# Fitting a minibinder to a deaminase surface

How can a small protein grip a surface that offers few polar handles? That was the problem posed by this site on a CMP/dCMP-type deaminase domain-containing protein from Rhabditida. A helical face made largely of alanine, valine and cysteine, with charged residues at its ends, lay beside loops bearing prolines and aromatic rings. The binder was a miniprotein of 76 residues. All structures and binding effects described here came from computational prediction, and none from experiment.

Target sequence: MTPSVDDKSLPPNHKELMAEAVAEACRGVECGDGGPFGAVIVDNKGNVVAKGHNMVLVTKDPTMHAEMTAIRNACKALGKFDLSGHTLYTSCYPCPMCMGASLWARFDAIYYGATAQQVRLDDIII

Starting binder sequence: LPNTKKMTYDEARALFLSLKDPKNKGLKDALALALGVAMKSGSPYEEAVFYLNRKEKTIRVVTGDGREATYNYSEL

Predicted starting complex, target first:
């Protein structure tokens, strides 16, 4: 059965949002903060509410992945710990740590990579 | 492979950093994505090999543990 709305979770500026995650990855490498990984978090209207890139090198913290940085930045900017109604765009498939953090954040969807493929959240139980 | 330049991780990263002109944004983005594949692989990133094909306008990365990805940088 095809879902009743085939791509109902796609924001209207989907491709542009992934390009911004990749641009954030580029910025992080250029400034020496970490590896080439970037992420953006958007609200249900497609507005970017936060960005993050890998900061492992500059912080000396092996957990400061792009997704972790973006989640922390979004929660700080919004003043809350629940990111329901938001979508994560990340330049590379989330590792197990970042997948777990994303599930705790309660994102509506997660997209990764150049083609913005969707992470299947229903395969992971917290 | 004709028209293909083979690069190490360090050579691919150096090319990435050298690309300042906005006309090269597609290639810069493709390199960032490919470098990310190498770094997230289950093998040391130094074992990854990068292939630039200027005719096909692609960056391909092959990691030491056999992961690979190809990015057409004219489409980014």
């Amino acid at each position: 059965m095809t879902p009743s709305v085939d791509d109902k979770s796609l924001p209207p500026n989907h491709k542009e949002l992934m390009a911004e995650a990749v641009a954030e990855a580029c910025r992080g490498v250029e400034c020496g903060d970490g590896g080439p990984f970037g992420a953006v978090i958007v609200d249900n209207k497609g507005n970017v509410v936060a960005k993050g890139h890998n900061m492992v090198l500059v912080t000396k913290d092996p957990t400061m992945h792009a997704e972790m940085t973006a989640i922390r930045n979004a929660c700080k900017a919004l003043g809350k710990f629940d990111l329901s109604g938001h979508t994560l765009y990340t330049s590379c498939y989330p590792c197990p740590m970042c997948m777990g953090a994303s599930l705790w954040a309660r994102f509506d969807a997660i997209y990764y990579g150049a083609t913005a493929q969707q992470v299947r959240l229903d395969d992971i139980i917290i | 492979l004709p028209n293909t330049k083979k690069m190490t991780y360090d050579e691919a990263r150096a090319l990435f950093l050298s690309l300042k002109d906005p006309k090269n944004k597609g290639l810069k983005d493709a390199l960032a994505l490919a470098l990310g594949v190498a770094m997230k692989s289950g093998s040391p990133y130094e074992e990854a090999v990068f292939y630039l094909n200027r005719k096909e306008k692609t960056i391909r990365v092959v990691t030491g543990d056999g992961r690979e990805a190809t990015y057409n940088y004219s489409e980014l």

In the starting model, the binder's second helix supplied most of the interface. Its Lys28 formed a salt bridge with target Glu30, while its Asp29 and Leu33 rested against target Val22. Farther along, binder Met39 covered target Pro36 and Phe37, and binder Lys40 lay against target Phe37 and Cys92 while hydrogen bonding to the backbone of Tyr93. The binder's first helix and fourth strand added flanking contacts. Each variant was made from the best design so far, called the baseline, and was compared with it. Edit names always refer to binder positions.

## The middle of the second helix

The edit A32P put proline in place of an alanine that only grazed target Cys26 and Pro36. The variant ranked about level with the starting design, which remained the baseline. Pro32 settled against target Cys26, but binder Leu33 lost its contact with target Val22. A compact nonpolar side chain may have been useful here, with the benefit offset by the strain that proline tends to introduce into a helix.

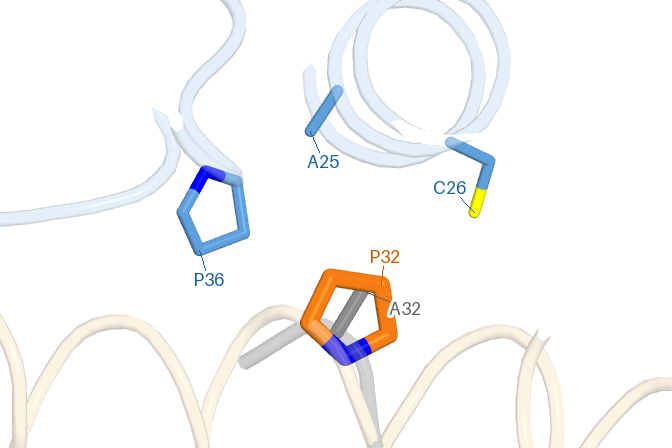
A32P is shown with the old side chain in gray, the new one in orange, and target Ala25, Cys26 and Pro36 in blue. Only one of the repeated predictions is pictured each time, with dashes for its possible hydrogen bonds; the discussion ignores those that don't recur across predictions.

One turn along the helix, G36F added an aromatic ring where glycine had lightly touched target Pro36 and Phe37. This variant ranked far worse and was discarded. The prediction could not place the binder reliably, so there were no new contacts to interpret. The absence of a side chain had probably let the helix approach the target loop closely, leaving no room for a ring.

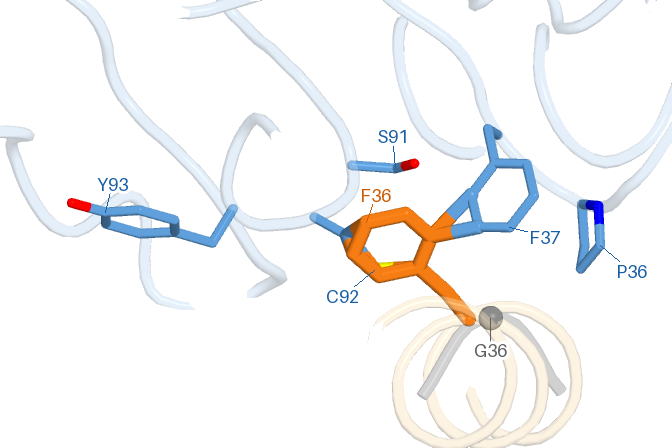
G36F is shown with target Pro36, Phe37, Ser91, Cys92 and Tyr93.

With A32Q, the alanine at the edge of target Cys26 and Pro36 became glutamine. The result ranked far worse than the baseline, and no dependable binding arrangement emerged. Glutamine is longer than alanine or proline and ends in an amide that needs hydrogen-bond partners, so it plausibly suited neither the size nor the chemistry of this nonpolar space.

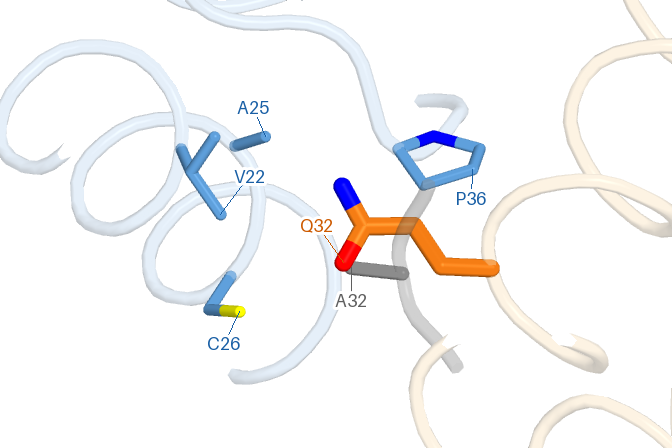
A32Q is shown with target Val22, Ala25, Cys26 and Pro36.

L35M exchanged a leucine that rested on target Pro36 for methionine. It ranked better and became the baseline. Met35 lay against the same proline, so the contacts alone did not account for the gain. One possibility is that the flexible, unbranched methionine followed the surface of the ring more comfortably than the forked leucine had.

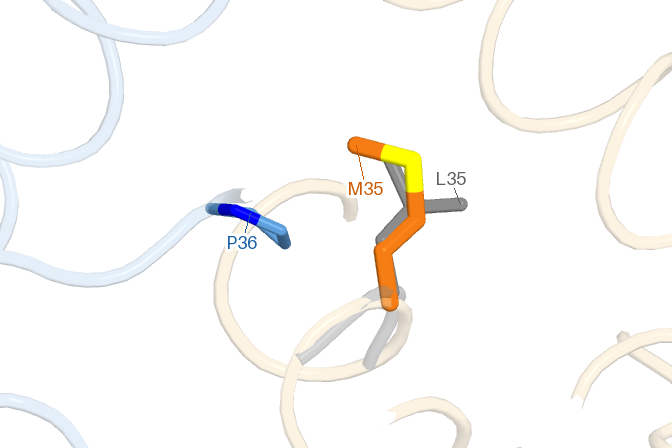
L35M is shown beside target Pro36.

## The flank along the first helix

In the binder's first helix, L17A shortened a leucine that brushed target Val29 and Glu30. The variant ranked worse, and leucine was kept. Ala17 made no consistent contact with the target. Even a marginal leucine may have helped to cover the rim of the interface or to support the binder's own packing, roles that a methyl group could hardly fill.

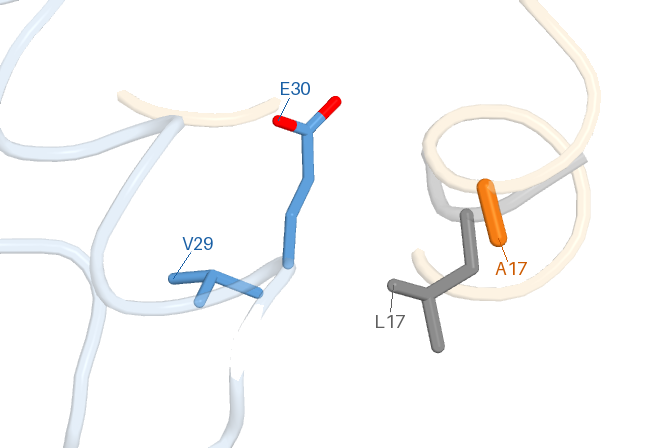
L17A is shown with target Val29 and Glu30.

Y9L replaced a tyrosine in the same helix that just reached target Pro36. The ranking was essentially unchanged, and the baseline stood. Leu9 had no stable partner on the target, and binder Met35 also lost its packing against target Pro36. The tyrosine seemed to contribute little, although the contacts did not explain why the change at Met35 carried no clear cost.

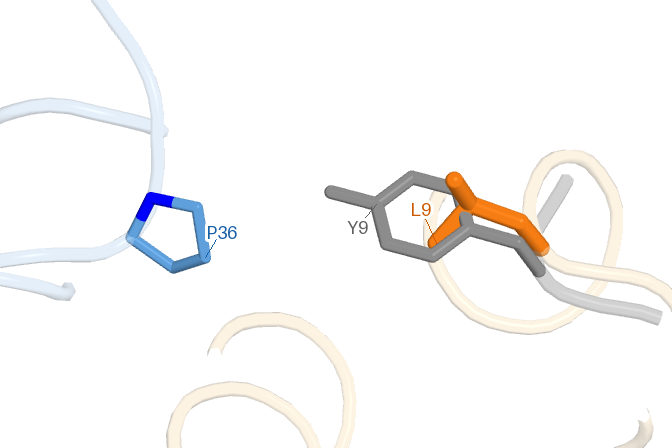
Y9L is shown near target Pro36.

## The target helix and the binder's tail

D29Y put tyrosine in place of a second-helix aspartate that lay against target Val22. The design ranked better, and the edit was carried forward alongside L35M. Tyr29 kept the contact with Val22 and extended across target Ala23 and Cys26. A carboxylate is costly to withdraw from water and finds no compensating charge on such residues. The ring probably helped both by removing that mismatch and by covering more of a helical face whose small side chains left room for it.

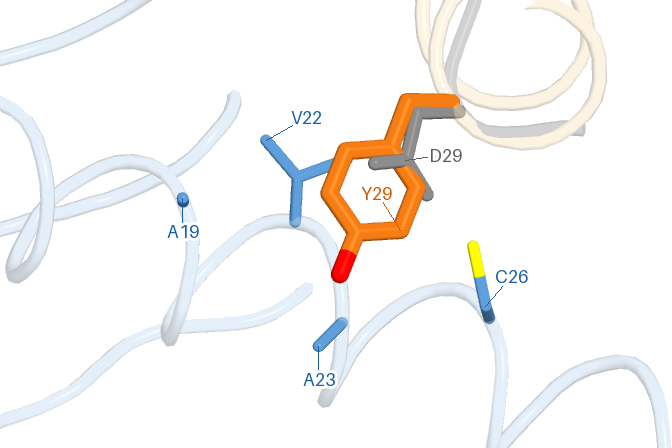
D29Y is shown with target Ala19, Val22, Ala23 and Cys26.

At the binder's C terminus, L76N substituted asparagine for a leucine in glancing contact with target Ala114. This ranked worse than the baseline and was dropped. Asn76 held no steady contact, although binder Leu33 gained one with target Ser91. The loss of nonpolar cover near Ala114 may have mattered, but so light an original contact made that explanation tentative.

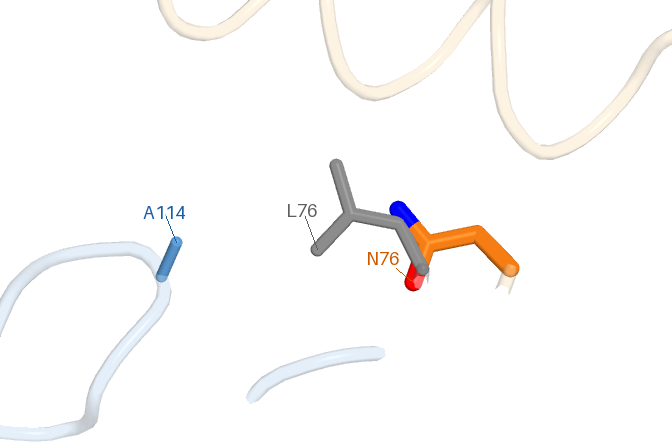
L76N is shown near target Ala114.

## Between the target helix and its loops

F16Y added a hydroxyl to a first-helix phenylalanine that sat against target Cys26, Val29 and Glu30. The variant ranked far worse, so phenylalanine stayed. Tyr16 formed hydrogen bonds to the backbone of target Cys26 and to Glu30 and still lay against both residues, but it no longer covered Val29. Binder Leu17 and Lys28 also lost their packing against target Glu30, as did binder Met35 against target Pro36. Accommodating the hydroxyl apparently shifted the ring and its neighbours. New hydrogen bonds often merely replace bonds to water, and these seemed unable to repay the lost packing.

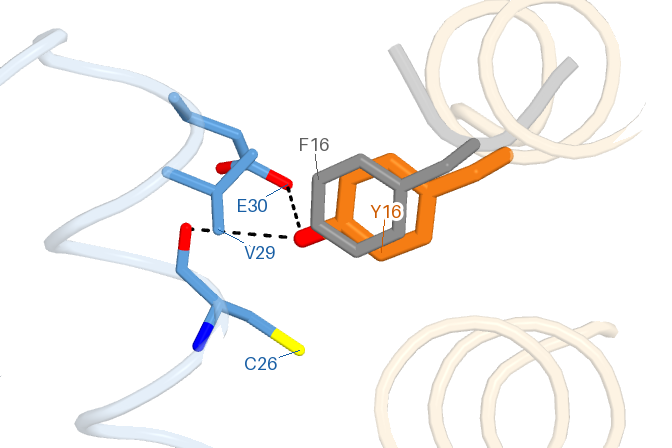
F16Y is shown with target Cys26, Val29 and Glu30.

A32V introduced valine at the second-helix alanine that skimmed target Cys26 and Pro36. It ranked better, joining L35M and D29Y in the baseline. Val32 nestled against target Ala25, Cys26 and Pro36, bridging the helix and the loop, while the packing of binder Lys28 moved from target Glu30 to Cys26. Taken together, the variants at position 32 suggested a small nonpolar hollow. Valine could fill it without the backbone constraint of proline or the length and polarity of glutamine.

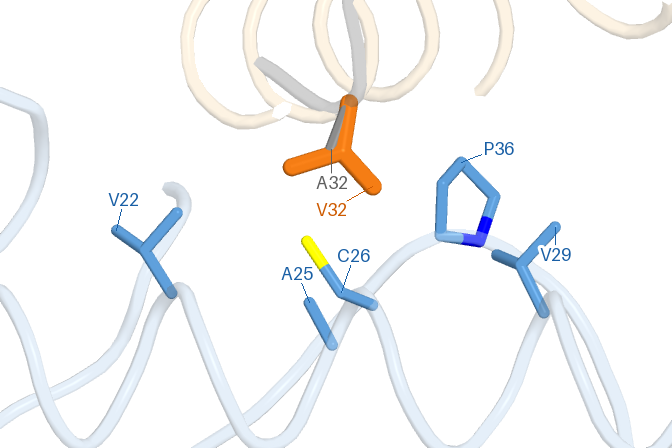
A32V is shown with target Val22, Ala25, Cys26, Val29 and Pro36.

G36W placed tryptophan at the glycine that now lay just within reach of target Pro36, Phe37 and Cys92. Against the baseline it ranked far worse, and the model gave no trustworthy placement of the binder. As with phenylalanine, the likely cause was a ring too large for the gap between the binder helix and the target loops. Sparse contacts had evidently not signalled a roomy pocket.

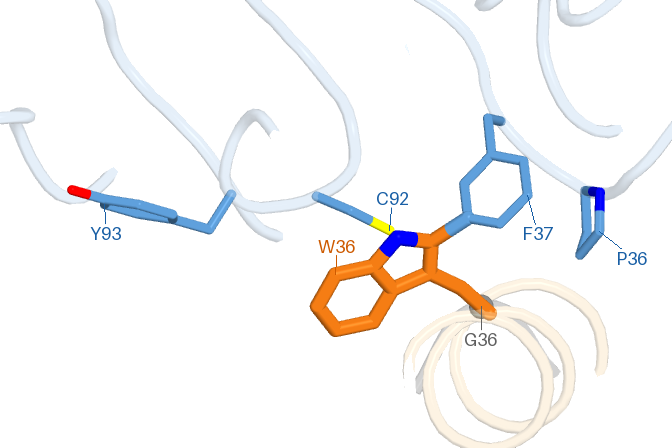
G36W is shown with target Pro36, Phe37, Cys92 and Tyr93.

## Around the ends of the second helix

In the loop leading into the second helix, N24D gave a negative charge to a position where asparagine had no regular contact with the target. The variant ranked much the same and was not adopted. Asp24 likewise stayed clear of the target, and binder Lys28 ceased to lie against target Cys26. A swap of similar shape away from the interface presumably had little to act on.

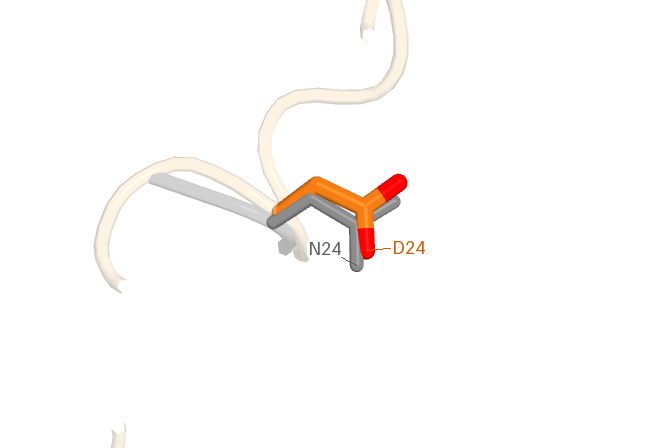
N24D is shown in its binder loop, with no target residue near enough to be drawn.

Toward the other end of that helix, M39I put a branched side chain in place of the methionine covering target Pro36 and Phe37. It ranked on a par with the baseline, which retained methionine. Ile39 covered the same residues, suggesting that this patch accepted more than one shape of medium-sized hydrophobic side chain.

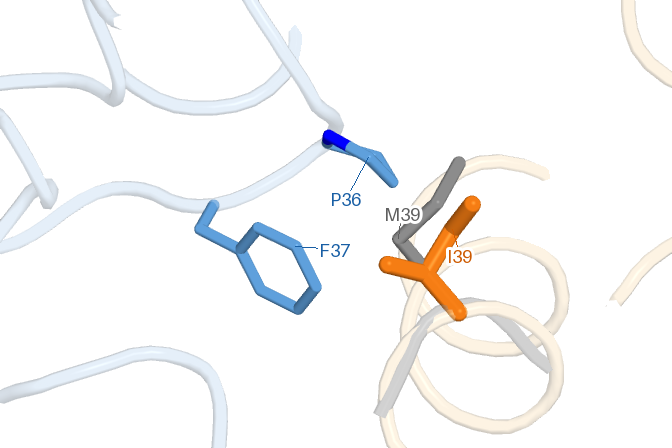
M39I is shown with target Pro36 and Phe37.

## The rim of the interface

R13W replaced a first-helix arginine that made faint contact with target Val29. The design ranked worse, and arginine remained. Trp13 did settle onto Val29, while binder Lys28 lost its contact with target Cys26. That loss also occurred with N24D at no clear cost, so the contacts did not explain the decline. A bulky ring may simply have suited this edge less well than a flexible, charged side chain.

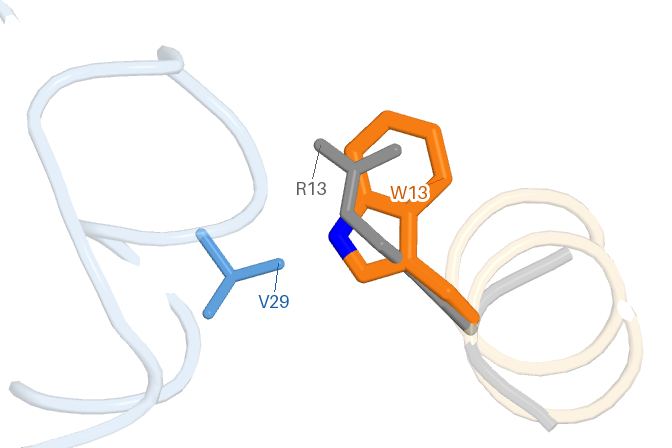
R13W is shown beside target Val29.

On the fourth strand, Y71H exchanged the tyrosine resting on target Ala114 for histidine. The ranking hardly moved, and the baseline was kept. His71 only grazed Ala114, and binder Lys28 again came away from target Cys26. Close packing by this ring therefore appeared to be a minor part of the predicted binding.

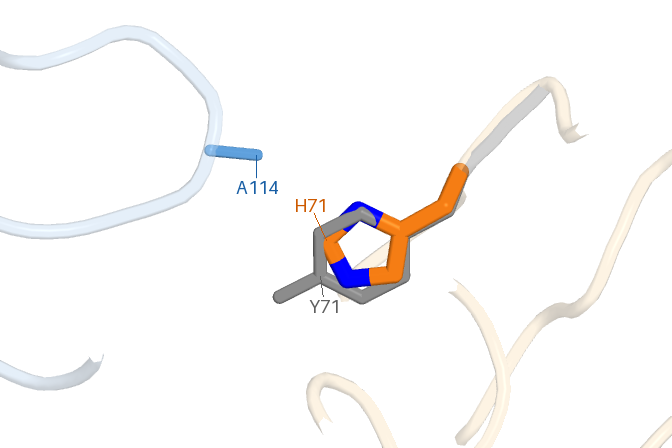
Y71H is shown beside target Ala114.

E75K reversed the charge of a tail glutamate that lay at the fringe of target Lys15. This variant ranked neither clearly better nor worse and was not retained. Lys75 made no lasting contact, and binder Tyr29 lost its packing against target Ala19. An important salt bridge should have been sensitive to charge reversal, so any attraction between the glutamate and target Lys15 was probably weak in the model.

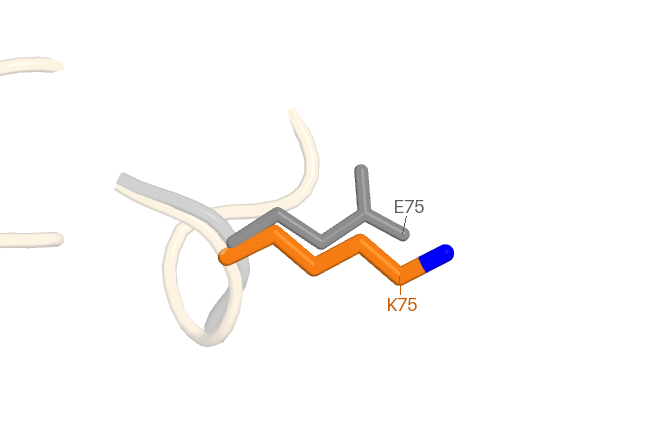
E75K is shown in the binder's tail, with no target residue close enough to appear.

## The interface as a whole

The best design overall was D29Y+A32V+L35M. It ranked far better than the starting design, and its interface was predicted with confidence. All of its edits lay in the second helix.

Final binder sequence: LPNTKKMTYDEARALFLSLKDPKNKGLKYALVLAMGVAMKSGSPYEEAVFYLNRKEKTIRVVTGDGREATYNYSEL

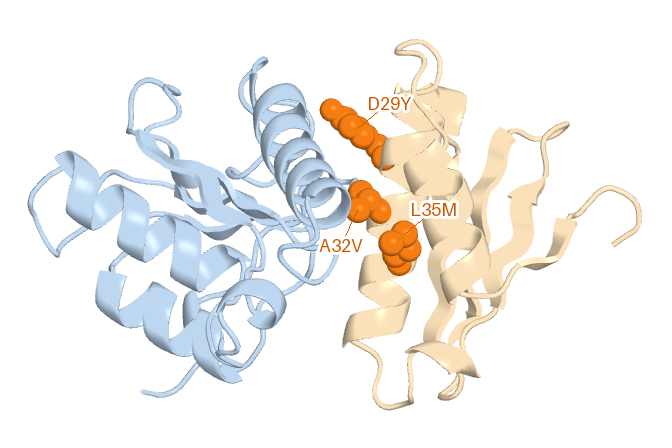
The final complex is shown with the target in pale blue, the binder in pale orange, and the side chains that differ from the start as orange spheres.

For this target, the predictions favored a binder helix with a closely fitted, mostly nonpolar face. That meant an aromatic ring at binder position 29 across target Ala19, Val22, Ala23 and Cys26, and a compact valine at 32 between the target helix and Pro36. Methionine was preferred to leucine at 35, while either methionine or isoleucine served at 39. Binder Leu33 added packing against target Val22, Ser91 and Ala114. The salt bridge from binder Lys28 to target Glu30 and the hydrogen bond from binder Lys40 to the backbone of target Tyr93 framed this face, although positions 28, 33 and 40 were never varied.

On the flanks, the predictions favored keeping phenylalanine at binder position 16 and leucine at 17 and 76, whereas the edits at 9, 24, 71 and 75 made little difference. The changes to avoid were large rings in place of Gly36, a long polar side chain at 32, a hydroxyl on the ring at 16, and tryptophan in place of Arg13.